Designing a nanobody against HspR

The starting design is a 116-residue nanobody (VHH) modelled against HspR, a putative heat shock protein from Actinomycetes. The target sequence may represent just one domain.

Target sequence: MAERDSATPVYGIAVAAELADMNAASLRLLEQKGLLTPARSDGGTRRYSDDDVARLQRVARLRDEGMNIAGIGRVLALEDENAGLRGELEAERAESEALRQREAERG

Starting nanobody: QLQLVESGGGLVQAGGSLRLSCTASGSVSIMGWFRQGPGKEREFVAVIDWKDGDSYYVDSVKGRFTISRDNAKNTLYLQMNSLKSEDTAVYYCAAVRGGGLGFDYWGKGTRVTVSS

Predicted complex (target, then binder):
Amino acid sequence: MAERDSATPVYGIAVAAELADMNAASLRLLEQKGLLTPARSDGGTRRYSDDDVARLQRVARLRDEGMNIAGIGRVLALEDENAGLRGELEAERAESEALRQREAERG
Amino acid sequence: QLQLVESGGGLVQAGGSLRLSCTASGSVSIMGWFRQGPGKEREFVAVIDWKDGDSYYVDSVKGRFTISRDNAKNTLYLQMNSLKSEDTAVYYCAAVRGGGLGFDYWGKGTRVTVSS
């Protein structure tokens, strides 16, 4: 098994909070506000990925810059939307290039 | 300089109720209650966002304890009902200022003893 990528949920809340340098209670409050959506195990236990920890660290950096929690939520939502759009664009570009390659091979 | 002053601790019989208060001397963004039982590490009890009142509780107190705040008095409350001997601890008020996420400000604590 495996390889583990950054999206694989592996950490419990205590470890995730420690890695993000915050109190677990603050982490749970941020989750309740929708800033983070961790995966759940079959037993319902929250599991956090390396991506989740990076997101929490991003929250901490934005707070250090003076941004309140509401503002951080809007920034993260816009960053998520931007990443999604870039992913869609990359996929369309790859499909177009593959088609051009097949047409060039026919000519 | 933020100061936190707890009150309301005492001796109470199991099944009883107690209300803790904590007055903050300045602005806060998140406040919470933590407790430390004899020979144990300090543990989270409840937290409240000062602006919107969203709250979160440790599972062992959910349904029995209620965290609340009074913005006009800058005072945090913890209503503790159906108390158990396991709730015996020193209860600490803690606060986050501004945009931080760590509880950097702590009161001296108030002792709660639940007798059987």

All structures and binding effects here are computed rather than measured, and may be mistaken. Residues are numbered sequentially along each chain, not by an antibody scheme.

The nanobody sits on a mostly helical surface. In its CDR2 region, Asp49, Asp52 and Asp54 form salt bridges with target Lys33, while Ser55 and Tyr56 meet target Gln32 and Arg28. Framework residues Phe44 and Val47 rest on target Ala25. From CDR3, Leu101 reaches between helices near target Ser26 and Arg63, and Phe103 lies against target Asn23. This design is the current lead as the trials begin.

1. L101H replaces the CDR3 leucine that lies among target Met22, Ser26, Leu30, Ala60 and Arg63. The replacement is predicted to weaken binding and is dropped. The variant cannot be placed reliably, but a flat, polar histidine plausibly suits this largely nonpolar pocket less well.

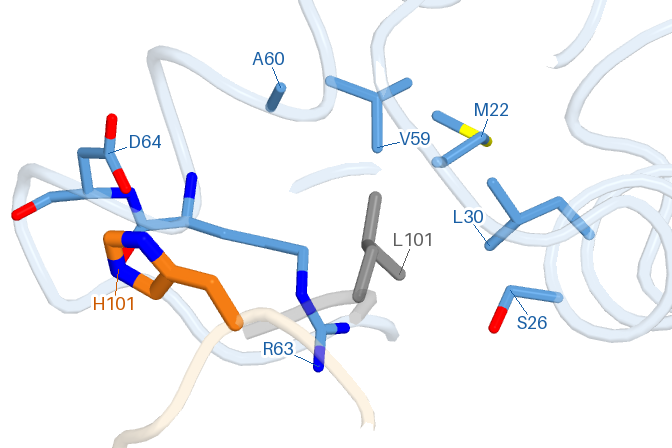
L101H overlaid on the earlier pose, with the old side chain gray, the new one orange and target residues, including Met22, Ser26 and Ala60, blue. These views use one predicted model apiece and draw its polar contacts as dashes; the description keeps to bonds found in a majority of the models.

2. G99T adds a side chain where CDR3 only grazes target Arg63. Predicted affinity is essentially unchanged, so glycine stays. Thr99 rests against target Arg63 and Asp64 and hydrogen-bonds to the latter, a reminder that added contacts need not bring a net benefit.

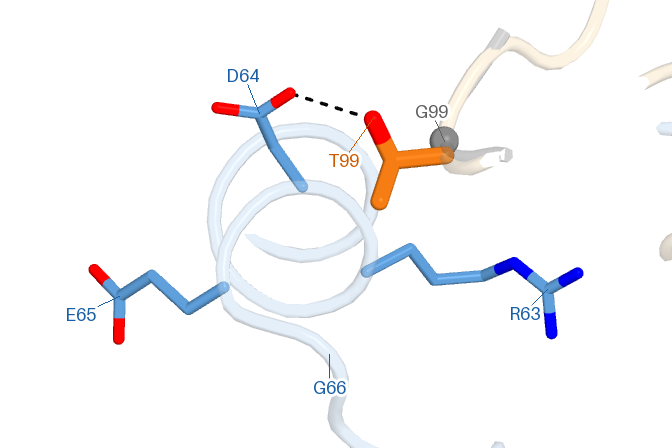
G99T near target Arg63 and Asp64, with the old binder overlaid on the new pose.

3. Y56I + F103R replaces two aromatic residues: Tyr56, which leans on and hydrogen-bonds to target Arg28, and Phe103, which covers target Asn23. The pair comes out behind in the prediction and is discarded. No dependable pose emerges. Losing a broad ring surface may matter, but the two effects cannot be separated.

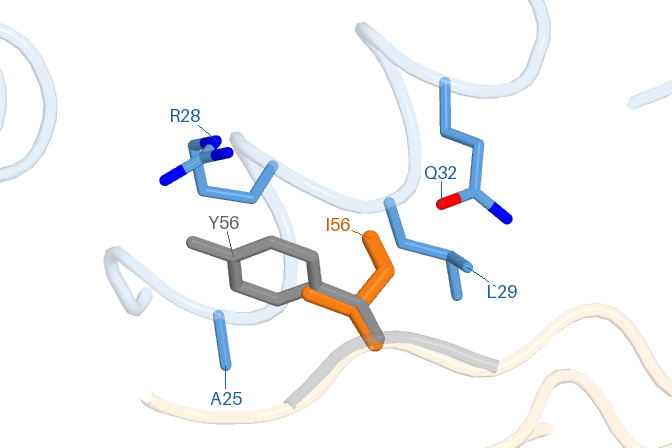
Y56I overlaid on the earlier pose, beside target Arg28, Leu29 and Gln32.

4. S55H + G99R changes Ser55, which has a backbone hydrogen bond to target Gln32, and Gly99, lightly touching target Arg63. Predicted affinity increases, and this becomes the current lead. His55 only brushes target Leu29 and Gln32, whereas Arg99 lies against target Asp64 and Gly66 and hydrogen-bonds to the Asp64 backbone. Binder Ser29 also gains a hydrogen bond to target Arg63. Arginine probably suits this acidic helix end, although this trial alone cannot divide the credit.

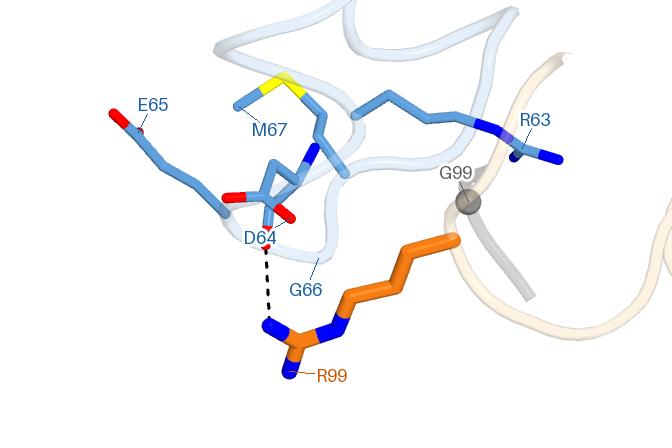
G99R beside target Arg63, Asp64, Glu65 and Gly66.

5. S29G removes the CDR1 serine that now hydrogen-bonds to target Arg63. The variant comes out level in the prediction, and serine is retained. Gly29 scarcely reaches that arginine, which suggests the bond contributes little.

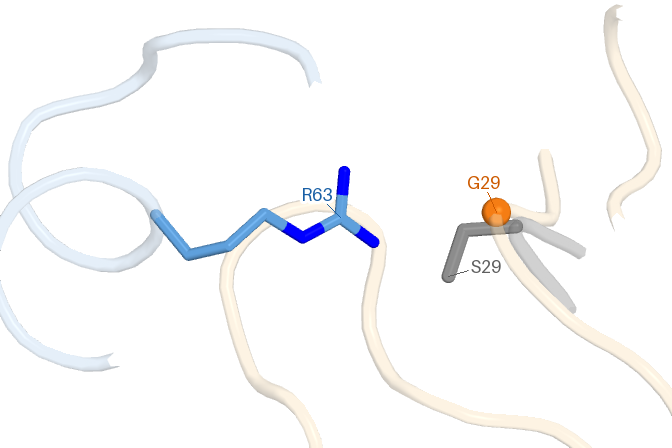
S29G beside target Arg63.

6. R97G removes a CDR3 arginine that has no consistent contact with the target. It is predicted to stabilize the complex and joins the current lead. The Gly97 backbone hydrogen-bonds to target Arg63, binder Ile30 meets target Ile69, and binder His55 gains a backbone hydrogen bond to target Gln32. Shedding bulk and positive charge may let the loop settle closer to the target's arginine.

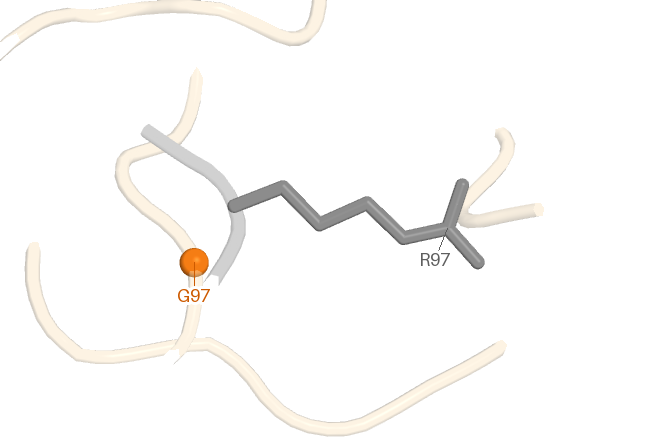
R97G, with no target residue near enough to be drawn.

7. Y56V + F103E exchanges the rings lying on target Arg28 and Asn23 for a small branched residue and an acid. The result is a large predicted loss, and both rings stay. With no trustworthy pose, the cause is uncertain. Lost aromatic packing would fit this trial and trial 3, though neither isolates a position.

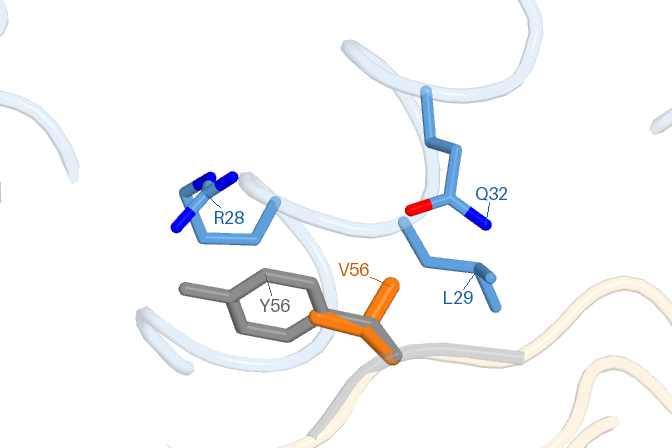
Y56V overlaid on the earlier pose, near target Arg28, Leu29 and Gln32.

8. R99G + G100S alters Arg99, which contacts target Asp64 and Gly66, and Gly100, whose backbone hydrogen-bonds to target Arg63. Predicted affinity decreases sharply, so the pair is rejected. Only faint contacts remain at these positions: Gly99 with target Ala60, Arg63 and Asp64, and Ser100 with target Asp21 and Arg63. Either replacement could be loosening the loop.

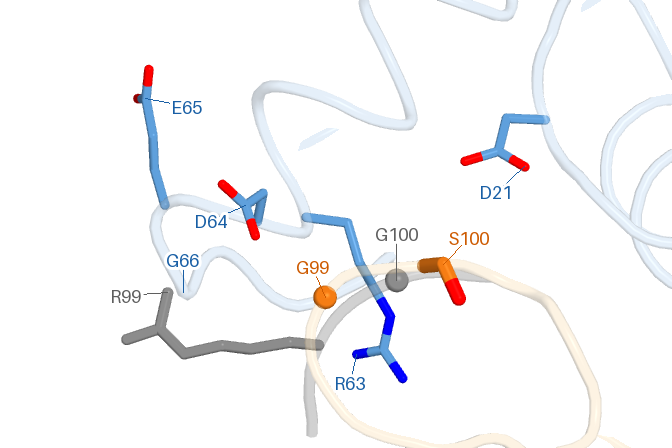
R99G + G100S near target Asp21, Arg63, Asp64 and Gly66.

9. R99G alone takes away the side chain lying against target Asp64 and Gly66. It is predicted to weaken binding, and arginine stays. Gly99 merely skims target Arg63 and Asp64. Binder Gly97 and Gly98 lose their backbone bonds to target Arg63, and binder Ile30 leaves target Ile69. Arg99 thus appears useful in itself, perhaps by holding its neighbours in position.

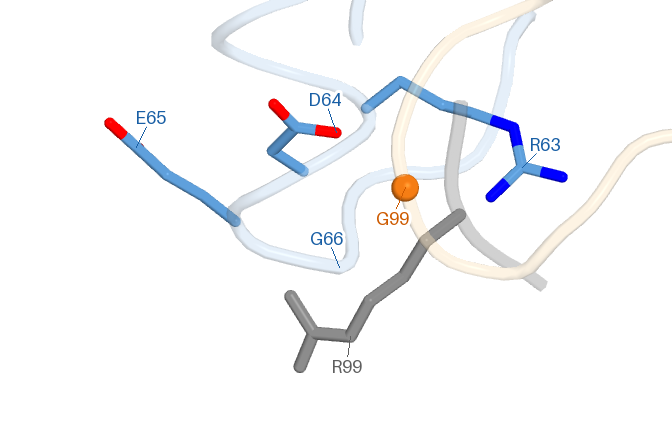
R99G beside target Arg63, Asp64, Glu65 and Gly66.

10. G100S alone adds a small side chain where the binder backbone bonds to target Arg63. It comes out behind in the prediction and is set aside. Ser100 loses that bond and just grazes target Asp21, while the same Ile30, Gly97 and Gly98 contacts vanish from the binder as in trial 9. The loop may need glycine's small size or its unusual backbone angles.

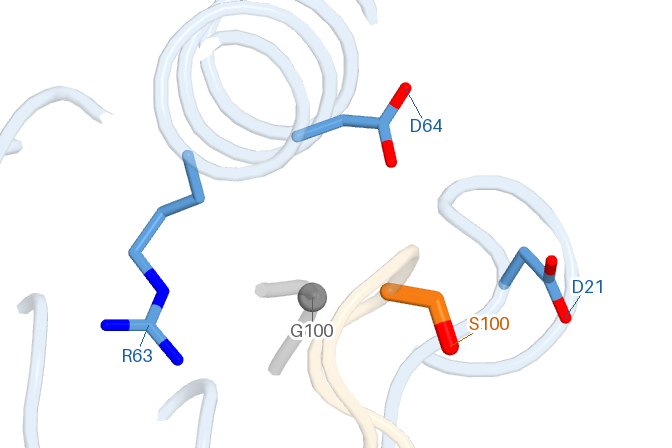
G100S near target Asp21, Arg63 and Asp64.

11. G100E puts an acid in place of the same glycine bonded to target Arg63. This is predicted to destabilize the complex greatly, and the current lead stands. No reliable pose is available to explain it. Although glutamate can pair with arginine, its bulk may not fit, and target Asp64 could repel it.

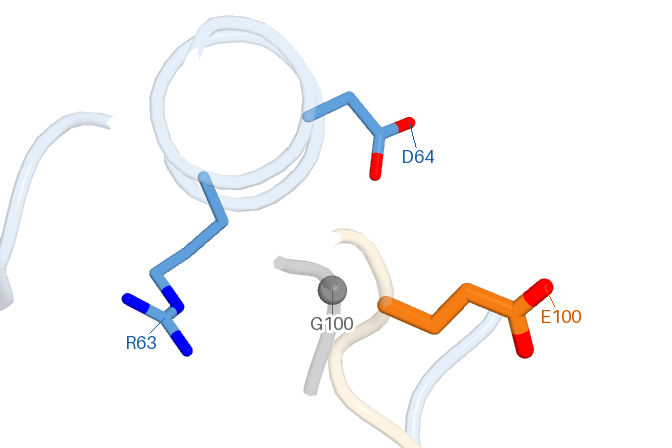
G100E overlaid on the earlier pose, beside target Arg63 and Asp64.

12. G102N replaces a CDR3 glycine that hardly touches target Asn23. It is predicted to strengthen binding and is carried forward. Asn102 hydrogen-bonds to the backbones of target Asp21 and Asn23 and to the Asp21 side chain, and rests on target Met22. An amide can both donate and accept hydrogen bonds, which likely suits the exposed backbone of this target loop.

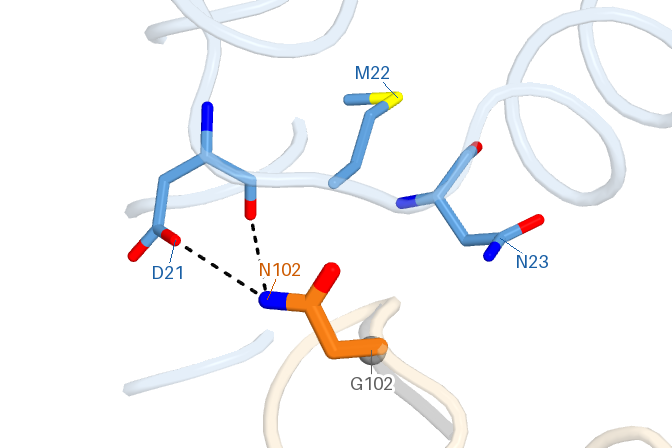
G102N beside target Asp21, Met22 and Asn23.

13. L101E introduces a charge at the leucine that now fits against target Met22, Ser26 and Arg63, with backbone bonds to target Asn23 and Ser26. The variant falls far behind in the prediction and is dropped. Glu101 contacts only target Met22 and Ala60, and binder Ile30, Gly97 and Gly98 again lose contacts. Burying a carboxylate in a nonpolar pocket is probably costly.

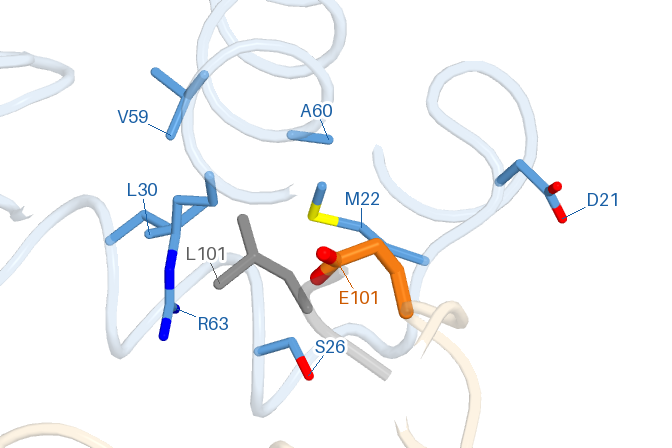
L101E among target Met22, Ser26, Leu30, Ala60 and Arg63.

14. I30L reshapes the CDR1 side chain resting on target Leu29 and Ile69. Predicted affinity holds steady, and isoleucine remains. The new leucine keeps both partners and also reaches target Ser26, so this patch seems to accept either hydrophobic shape.

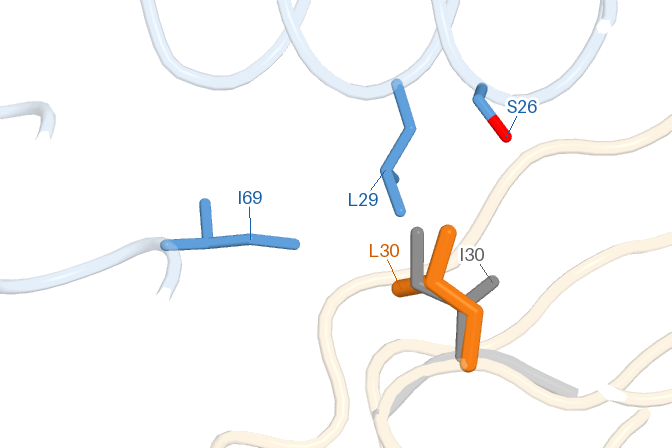
I30L beside target Ser26, Leu29 and Ile69.

15. L101V shortens the side chain set among target Met22, Ser26 and Arg63. This brings a predicted loss, so leucine stays. Val101 touches target Met22, Ala60 and Arg63 and keeps the backbone bond to Ser26, but not that to Asn23. Binder Gly100 and Asn102 lose bonds to target Asp64 and Asp21, respectively, and binder Asp49 loses its packing against target Lys33. The pocket apparently selects for length and shape as well as hydrophobicity.

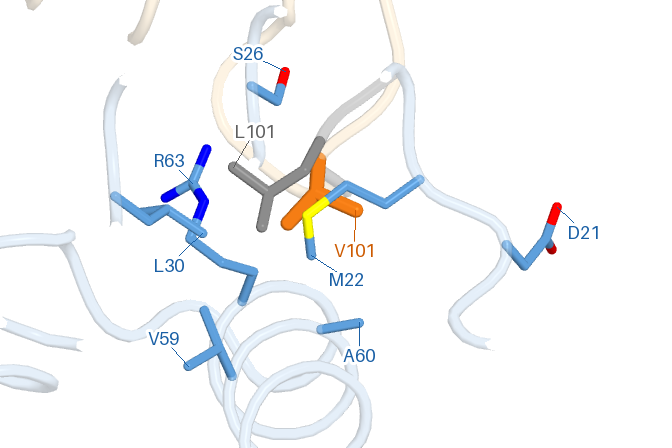
L101V among target Met22, Ser26, Ala60 and Arg63.

16. N102H replaces the amide that engages the target loop from Asp21 to Asn23. Predicted binding is about the same, and asparagine is kept. His102 bonds to the backbone and side chain of target Asp21 and lies against Asp21 and Met22. The bond to target Asn23 goes, as does the packing of binder Asp49 against target Lys33. Histidine's polar ring seems to do much of the amide's job.

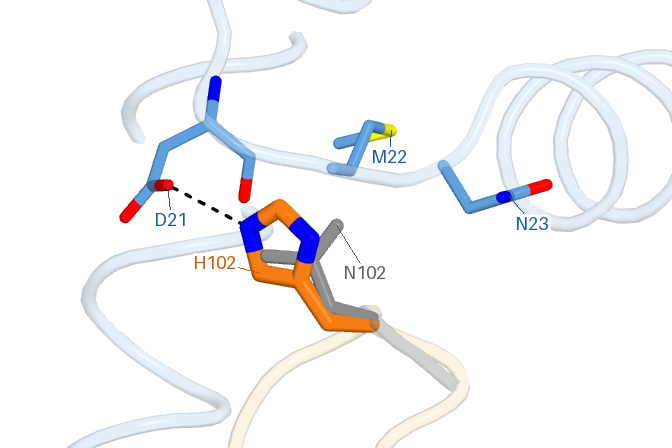
N102H beside target Asp21, Met22 and Asn23.

17. G100L adds a bulky side chain where the binder backbone now bonds to target Arg63 and Asp64. Predicted affinity decreases steeply, and glycine is retained. Leu100 contacts target Asp21 instead. Binder Leu101 gains contact with target Leu30, but binder Gly97, Gly98 and Arg99 lose their bonds to target Arg63 or Asp64. Polar, acidic and hydrophobic replacements all fare poorly here, suggesting that having a side chain is itself the problem.

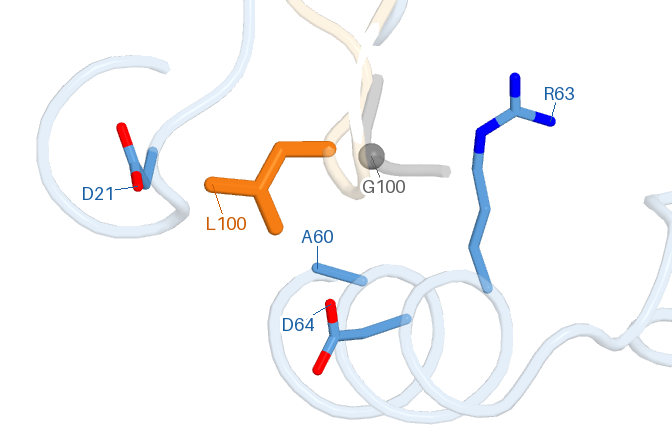
G100L near target Asp21, Ala60, Arg63 and Asp64.

18. F103Y adds a hydroxyl to the ring covering target Asn23. The prediction shows no clear change, and phenylalanine stays. Tyr103 preserves that contact and hydrogen-bonds to target Ser26, perhaps only repaying the cost of taking the hydroxyl out of water.

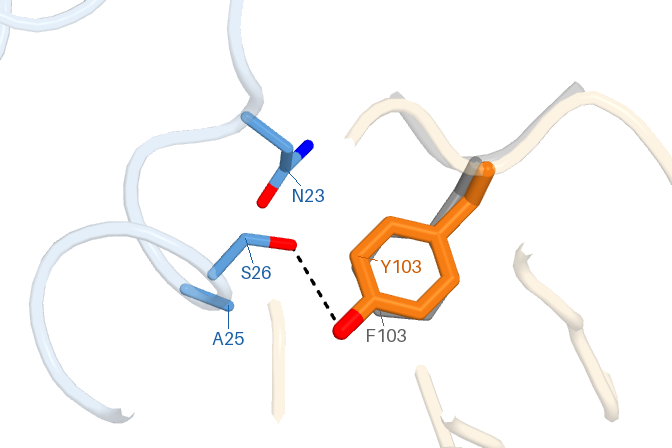
F103Y beside target Asn23, Ala25 and Ser26.

19. V96F enlarges a residue near the start of CDR3 that lightly touches target Ser26 and Arg63. It is predicted to destabilize the complex and is not kept. Phe96 touches them just as lightly. Binder Phe34 gains contact with target Asn23, and binder Leu101 with target Val59 and Ala60, but binder Gly98, Arg99 and Leu101 lose hydrogen bonds to target Arg63, Asp64 and Asn23, respectively. The larger ring probably displaces the loop.

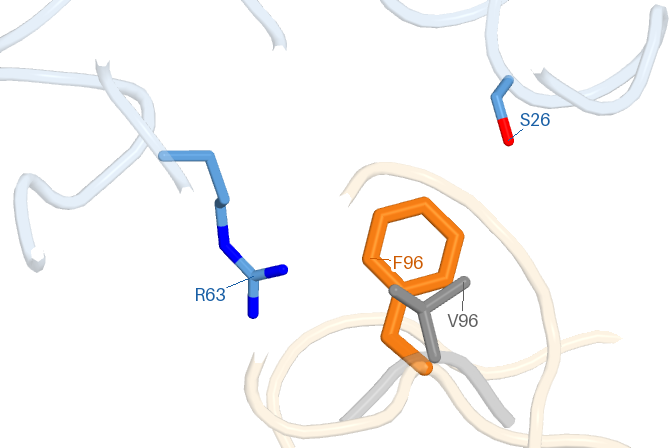
V96F near target Ser26 and Arg63.

The best design overall is the one from trial 12, carrying S55H + R97G + G99R + G102N. It comes out far ahead of the start in the prediction, and its interface is modelled with confidence.

Final nanobody: QLQLVESGGGLVQAGGSLRLSCTASGSVSIMGWFRQGPGKEREFVAVIDWKDGDHYYVDSVKGRFTISRDNAKNTLYLQMNSLKSEDTAVYYCAAVGGRGLNFDYWGKGTRVTVSS

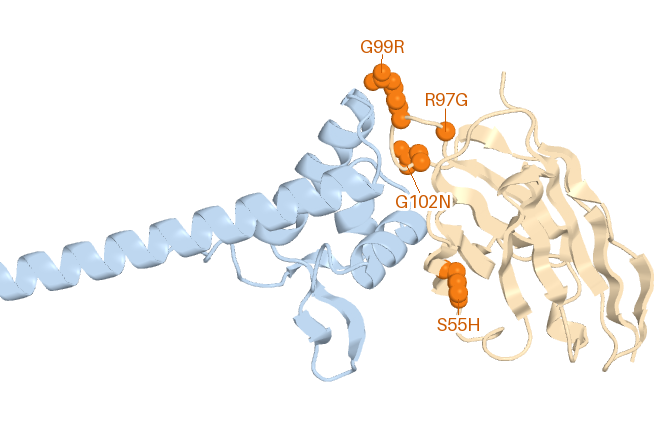
The final complex, with the target pale blue, the binder pale orange and side chains that differ from the start as orange spheres.

Against this target, the predictions favor a CDR3 that brings its backbone close to target Arg63 and Asp64. Binder glycines 97, 98 and 100 supply that approach, supported by Arg99 at the acidic helix end. Position 101 does best with leucine in the pocket around target Met22. Position 102 benefits from a hydrogen-bonding side chain, asparagine or histidine, facing target Asp21.

Around this core, the favored binder has isoleucine or leucine at 30, phenylalanine or tyrosine at 103, and Tyr56 against target Arg28, although the two rings are only ever removed together. Its CDR2 aspartates keep their salt bridges with target Lys33, but their contribution is untested, as is that of His55 alone.

The predictions argue against a side chain at binder position 100, a polar, charged or shorter residue at 101, arginine at 97, a large ring at 96, and losing both aromatics at 56 and 103. Extra contacts alone are a poor guide to predicted affinity, especially when they come at the expense of the CDR3 backbone's hydrogen bonds.